Redesigning a minibinder for a Myxococcota PH domain-containing protein

The target is a PH domain-containing protein from Myxococcota.

Target sequence: MEILMSRTKKTAVLVAERGGEWSEWVEPLRDDVDDIAIVLQRQGESPSELATRVRERVAELQLEGELVAAALVGGDRWDPDTLSARSLMIRAIVSQMVPTGQGRLFLDGGGRAGRGRHAMQALAAVVEDQVGGGIAVLTQSPAVAPMAPARAA

Starting binder sequence: MDKGNFKLDVIAIALGMLNDPETKSLGLEELSEILYKELEVRFPESIEKVKDKKEILEAISKAIEKVRGL

The two are predicted to dock like this:
């Protein structure tokens, strides 16, 4: 099987909480990868259940190739369960991207203004500090960010 | 980088808790103890890795101040 020896597949994951405007992320993420996984929070699914599905899906992607791009699109809720689940999902994603050294993580606040954007910016700042520049962490919209290098410090 | 997970967990809990009007009006010391308890419940492994309660409460206090400034 030539694929196992000759090149590593590049994958992306798109995660959206319920109420998040995720569809605009599909094309930008798909352009630079061989495969994209989309994990949408189901009606009635708890934040912790979503986080579990994300962790499992990212682990499957690790078996298929290198995770080089991800977007997490926030939804309507900002309660402690939801925010705790975001921490778990970001952790699962980042742990798979750090070995690649070239990943892009987009944290979309769901709303373009106000507290949602600032909250995602706060999360992004912590993640960016952790990864030390090996992963680009961005809070921009999909219309601006996905095609350009995100290395502006 | 397990230490970074602790900071991520703390800021996530702070963002979630301070979104609630009743919690938002509490004083810093009371908020810090509440968030510590939430951190123990939601992320016990992160608490265990840091171990020093004073260090954890300092990180929580800084996160609360940061979130209040948003």
């Amino acid at each position: 099987m030539e694929i196992l020896m000759s090149r590593t597949k590049k994958t992306a994951v798109l995660v959206a909480e319920r109420g998040g405007e995720w569809s605009e992320w599909v094309e930008p993420l798909r352009d630079d990868v061989d495969d994209i996984a989309i994990v949408l929070q189901r009606q009635g699914e708890s934040p912790s259940e979503l986080a579990t599905r994300v962790r499992e899906r990212v682990a499957e992607l690790q078996l298929e190739g290198e995770l080089v791009a991800a977007a997490l699109v926030g939804g309507d809720r900002w309660d402690p369960d939801t925010l705790s689940a975001r921490s778990l999902m970001i952790r699962a994603i980042v742990s798979q991207m750090v070995p690649t050294g070239q990943g892009r993580l987009f944290l979309d606040g769901g709303g373009r203004a106000g507290r949602g954007r600032h909250a995602m910016q706060a999360l992004a700042a912590v993640v960016e500090d952790q990864v030390g520049g090996g992963i680009a962490v961005l809070t921009q919209s999909p219309a601006v960010a996905p095609m350009a290098p995100a290395r502006a410090a | 980088m397990d230490k970074g997970n602790f900071k991520l967990d703390v800021i996530a809990i702070a963002l979630g808790m301070l979104n609630d009007p009743e919690t938002k009006s509490l004083g810093l010391e009371e908020l810090s103890e509440i968030l510590y308890k939430e951190l123990e419940v939601r992320f016990p492994e992160s608490i265990e890795k840091v171990k020093d309660k004073k260090e954890i409460l300092e990180a929580i206090s800084k996160a609360i101040e940061k979130v209040r400034g948003l």

Every structure and binding change here is a computer prediction, not a measurement.

The first candidate is L8H/I11L. In the binder's first helix, Leu8 rests against the target's Ser87, Ile90, Val126 and Val127, and Ile11 against Val126. How does this pair fare?

Result: A large predicted loss, with no reliable bound structure. Polar histidine probably suits this greasy patch poorly, though Leu11 may share the blame.

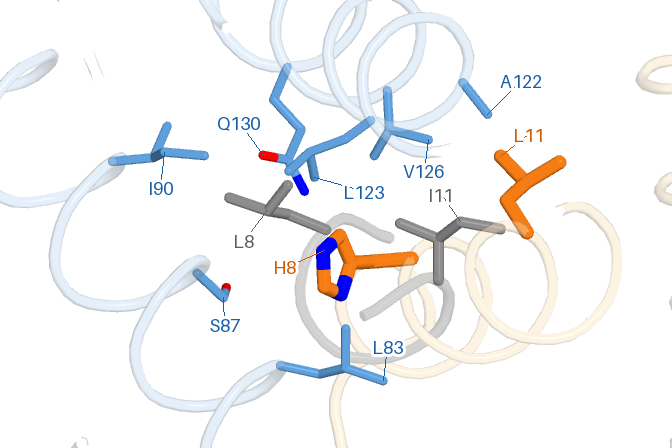
L8H/I11L near target Ile90 and Val126, with old side chains gray, new ones orange and target residues blue. Only one of the repeated predictions is pictured each time, with dashes for its possible hydrogen bonds; some don't hold up in repeat predictions, and the text doesn't count them.

What about L8S/I11H/L70T, which changes the same positions plus the binder's last residue, Leu70, which grazes the target's His118 and Ala122?

Result: Computed binding drops sharply, and the placement is uncertain. All three replacements are more polar, so lost hydrophobic contact is a likely cause.

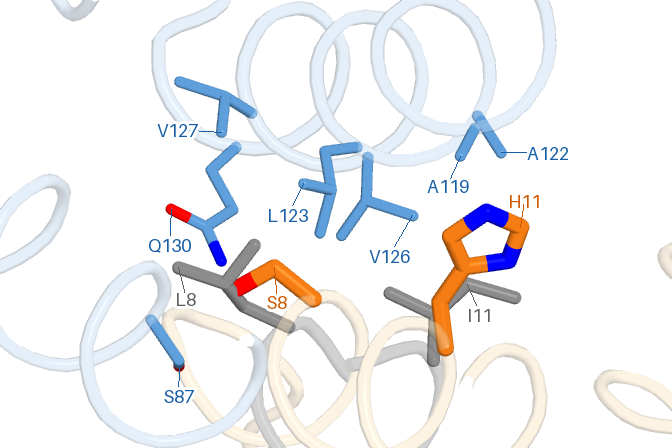
L8S/I11H overlaid on the earlier pose, near target Leu123, Val126 and Val127.

In the binder, Gly16 skims the target's Trp78, Asp79, Pro80 and Leu83. Arg42, in the second helix, touches Pro80 and forms a salt bridge with Asp81, while the loop residue Phe43 lies on Ser84, Ser87 and Leu88. What does G16Y/R42Y/F43W do?

Result: Predicted affinity is far lower, with no convincing complex. Tyrosine cannot keep the salt bridge, and the added rings may crowd the interface.

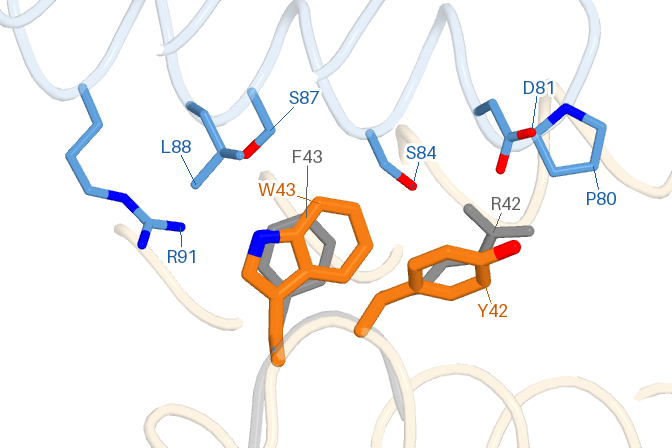
F43W and R42Y overlaid on the earlier pose, near target Asp81, Ser84 and Leu88.

N5L/L15M/G16N stays within the first helix, where Asn5 meets the target's Arg91, Leu15 meets Leu83, Ala119 and Leu123, and Gly16 sits near Pro80. Which way does it go?

Result: A large predicted loss, without a dependable pose. Asparagine may be too big for position 16, but the three effects cannot be separated.

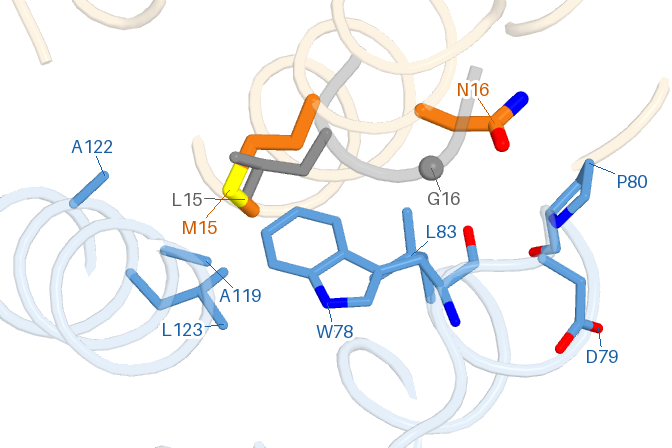
L15M and G16N near target Pro80, Leu83 and Leu123.

The binder's Asp9 hydrogen bonds to the target's Ser87 and pairs with Arg91, while Ile13 brushes Ser84. What follows from D9W/I13H?

Result: Computed binding goes down steeply, and no trustworthy pose emerges. Tryptophan has no negative charge to offer Arg91, which plausibly contributes.

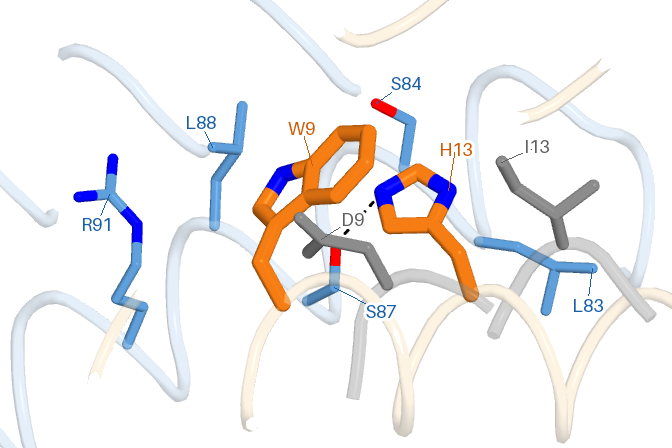
D9W/I13H near target Ser84, Ser87 and Arg91.

G16S/N19D/F43M revisits the binder's Gly16 and Phe43 and adds Asn19, which lightly touches the target's Trp78 and Arg115. Will affinity change?

Result: Predicted affinity is lower, and the binding position is unclear. Flexible methionine may cover the target's Leu88 less well than a flat ring, though that change is not isolated.

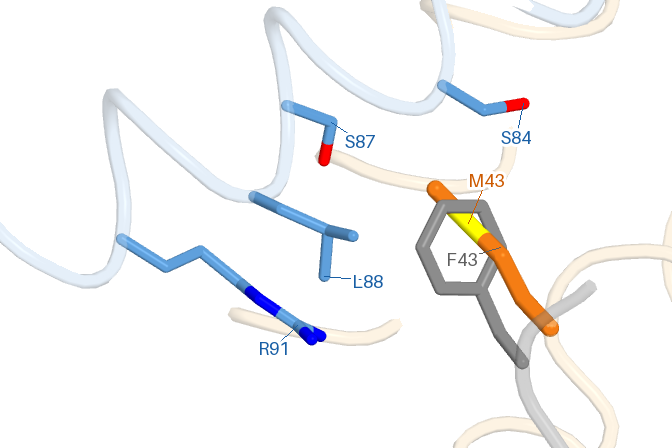
F43M near target Ser84, Ser87 and Leu88.

The binder's Met17, in the first helix, leans on the target's Pro80. What does M17I do alone?

Result: A predicted gain, making this the working design. Ile17 still touches Pro80, while the binder's Leu8 loses contact with Val127. The contacts do not explain the gain; perhaps the stiffer side chain settles more easily.

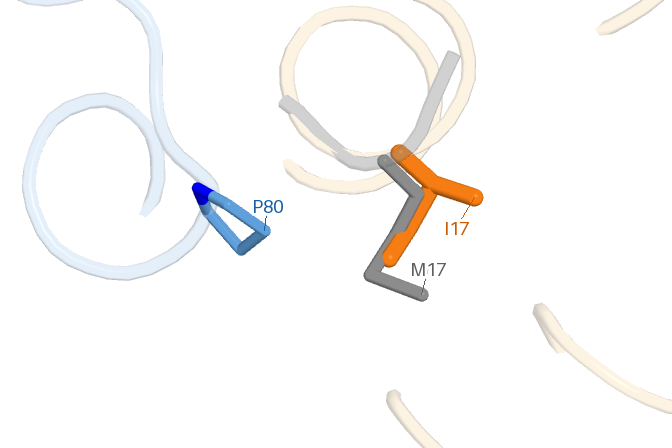
M17I beside target Pro80.

Ser46, in the binder's third helix, only just reaches the target's Arg91. How does S46E compare with the working design?

Result: Computed binding goes down. Glu46 forms a salt bridge with Arg91 and Leu8 picks up the target's Leu123 and Val127, but Ile17 leaves Pro80. A new charge pair evidently does not guarantee a gain.

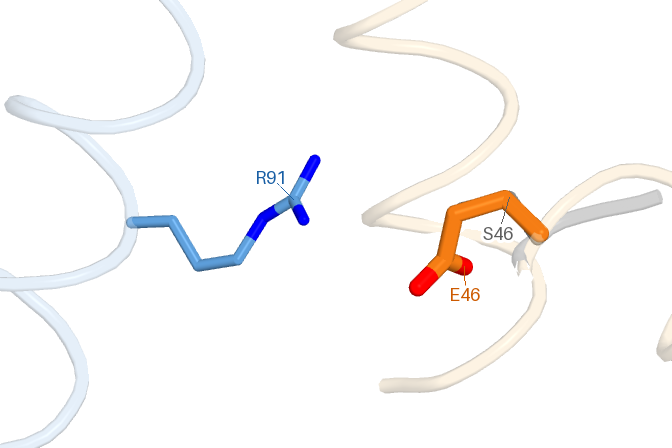
S46E beside target Arg91.

Leu35, in the binder's second helix, has no lasting contact with the target. Does L35I matter?

Result: Predicted affinity is about the same, and the mutation is not kept. Ile35 also stays clear of the target, although Leu8 regains Val127.

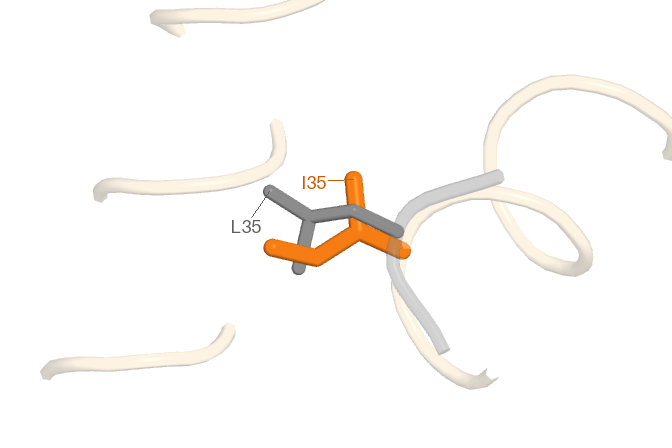
L35I, with no target residue close enough to show.

In the working design, Leu8 touches the target's Ser87 and Ile90, Ile11 touches Ala122 and Val126, and Asn19 lies on Trp78. What happens with L8M/I11T/N19D?

Result: A predicted loss. Met8 adds Val127, Thr11 trades Ala122 for Leu123, and Asp19 adds a salt bridge to Arg115, while Ile17 leaves Pro80. Placing threonine's hydroxyl among hydrophobic residues may cost more than the additions repay.

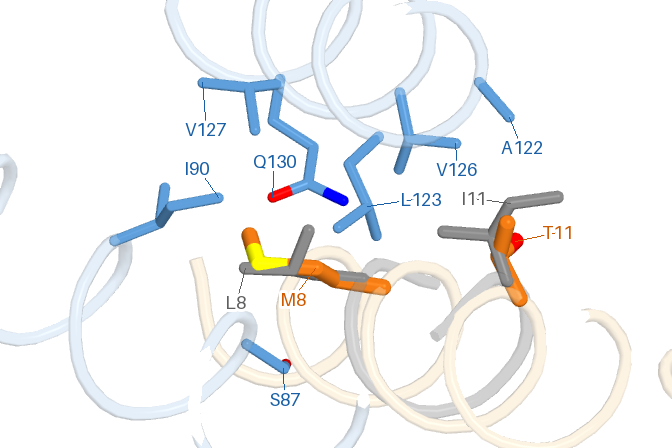
L8M and I11T near target Ile90, Leu123, Val126 and Val127.

Next is L8F/R42N, altering the leucine on the target's Ser87 and Ile90 and the arginine paired with Asp81. Where does it land?

Result: Predicted affinity is much lower, with no credible pose. The ring may fit badly, and short, neutral asparagine cannot replace the salt bridge.

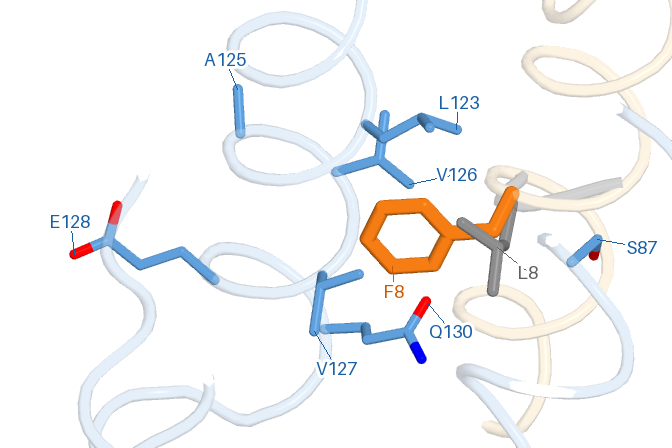
L8F overlaid on the earlier pose, near target Ser87, Val126 and Val127.

The binder's Leu15 covers the target's Leu83, Ala119 and Leu123, and Leu70 touches His118. What should we expect from L15G/L70I?

Result: Computed binding falls a long way, and the complex is poorly defined. Glycine removes a hydrophobic side chain and tends to loosen helices, so it is the likelier cause.

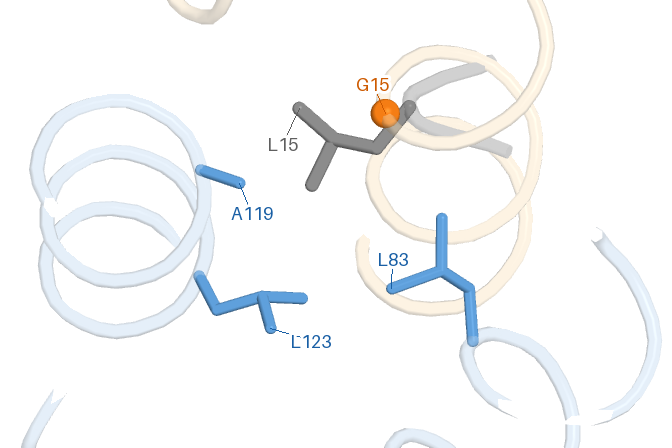
L15G near target Leu83, Ala119 and Leu123.

I11V/G16A/L35I changes the binder's Ile11, on the target's Ala122 and Val126; Gly16, barely reaching the stretch from Trp78 to Leu83; and Leu35, away from the interface. What is the net effect?

Result: Predicted affinity is higher, and all three mutations enter the working design. Val11 keeps its partners, Ala16 nestles against Pro80 and Leu83, and Leu8 gains Leu123, though Ile17 leaves Pro80. Alanine plausibly fills a small gap and steadies the helix, but the credit belongs to the set.

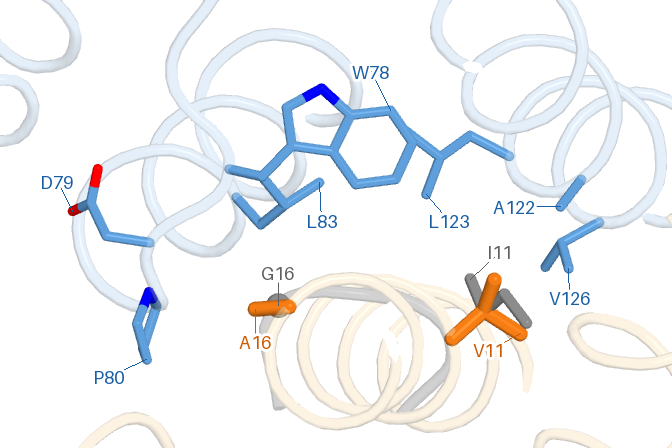
I11V and G16A near target Pro80, Leu83, Ala122 and Val126.

The binder's Leu8 now sits among the target's Ser87, Ile90, Leu123, Val126 and Val127. What does L8F do by itself?

Result: A large predicted loss, with no reliable pose. Phenylalanine is hydrophobic too, so its size and rigid shape are the probable trouble.

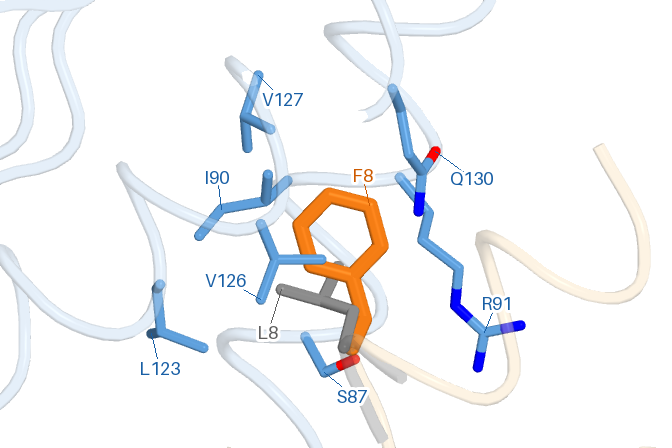
L8F near target Ile90, Leu123 and Val127.

L8F/R42Q/F43L also changes the binder's Arg42, on the target's Pro80 and Asp81, and Phe43, on Ser84 and Leu88. Does the company alter the answer?

Result: Computed binding again goes far down, without a well-defined complex. L8F alone was enough for that, so we learn little about the other two.

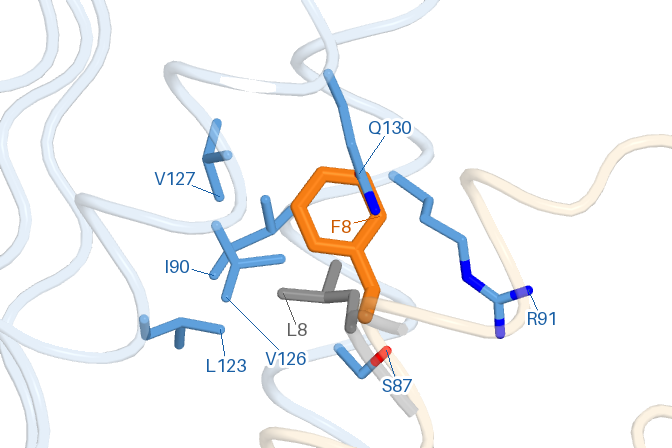
L8F near target Ser87, Ile90 and Val126.

Neither Ser46 nor the fourth helix's Arg68 steadily touches the target in the working design. What comes of S46E/R68K?

Result: Predicted affinity is essentially unchanged, and the working design stands. Glu46 pairs with the target's Arg91, while Lys68 makes no steady contact. An exposed salt bridge may earn little, since water already solvates both charges.

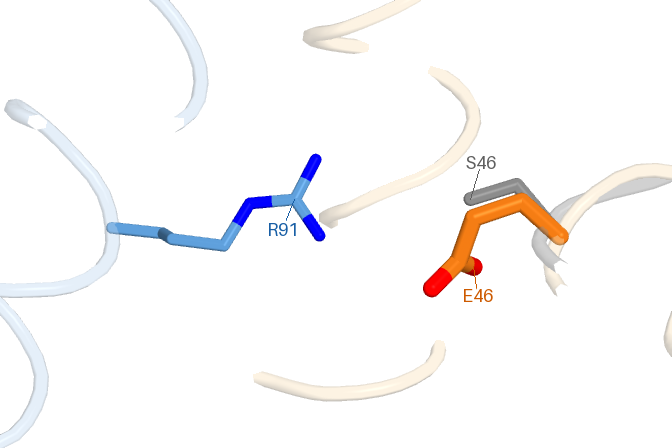
S46E and target Arg91.

The binder's Ala16 rests on the target's Pro80 and Leu83. What happens with A16V?

Result: A large predicted loss. Val16 keeps both partners, but the binder's Ala12 leaves Leu83 and Asn19 loses a hydrogen bond to Arg115. Leu8 gains Arg91, and the binder's Lys66 gains Val126. The branched side chain seems to shift the helix, suggesting very little room here.

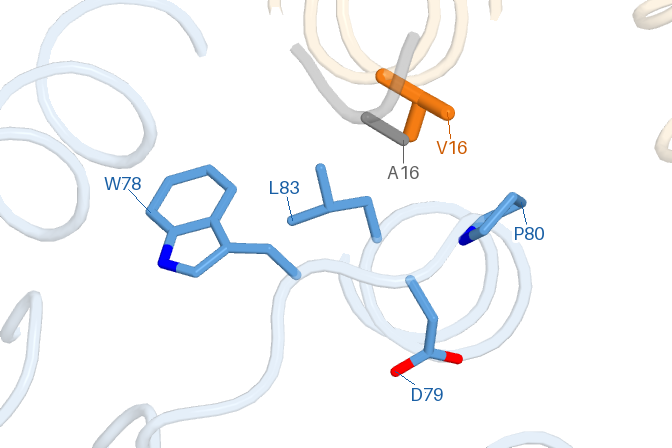
A16V near target Pro80 and Leu83.

S46E/A59I pairs Ser46 with Ala59 of the binder's fourth helix, neither in steady contact with the target. How does this combination do?

Result: Computed binding goes up, and both mutations are kept. Glu46 bridges to the target's Arg91, and a hydrogen bond to Gln130 passes from the binder's Gly4 backbone to Asn5. Ile59 stays off the target. Since S46E brought no gain before, Ile59 may help by firming the binder's fold, but it is never tested alone.

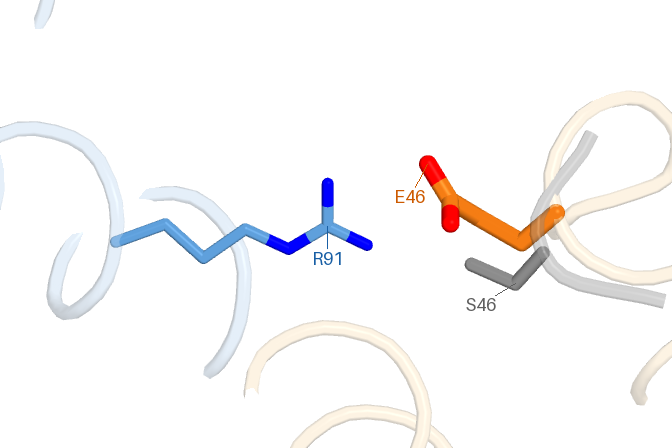
S46E next to target Arg91.

This last candidate is the best overall. It carries I11V, G16A, M17I, L35I, S46E and A59I, with a confidently modelled interface and much higher predicted affinity than the start.

Final binder sequence: MDKGNFKLDVVAIALAILNDPETKSLGLEELSEIIYKELEVRFPEEIEKVKDKKEILEIISKAIEKVRGL

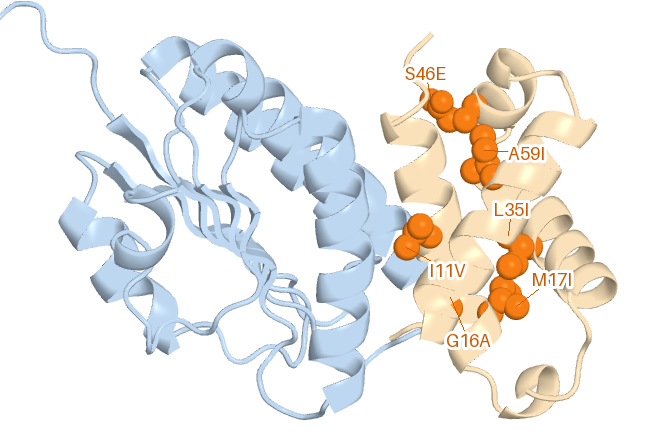
The final complex, with the target pale blue, the binder pale orange and the changed side chains as orange spheres.

So what does this target want? The predictions favor an aliphatic face on the binder's first helix: Leu8 against the target's Ile90, Leu123, Val126 and Val127, Val11 against Ala122 and Val126, and Leu15 against Leu83, Ala119 and Leu123. Small alanines at 12 and 16 sit close to Leu83. The binder's Phe43 covers Leu88, and its Lys66 and Leu70 touch Val126 and Ala122, respectively.

Around that core, the favored design matches polar partners, binder to target: Asp9 with Ser87 and Arg91, Arg42 with Asp81, Asn19 with Arg115, and Asn5 with Gln130. Glu46 also pairs with Arg91, but comes with a predicted gain only alongside Ile59.

The clearest things to avoid are phenylalanine at 8 and valine at 16. With less certainty, because the mutations came in groups, the predictions also disfavor polar residues at 8 and 11, anything larger than alanine at 16, and replacing Asp9, Leu15, Arg42 or Phe43.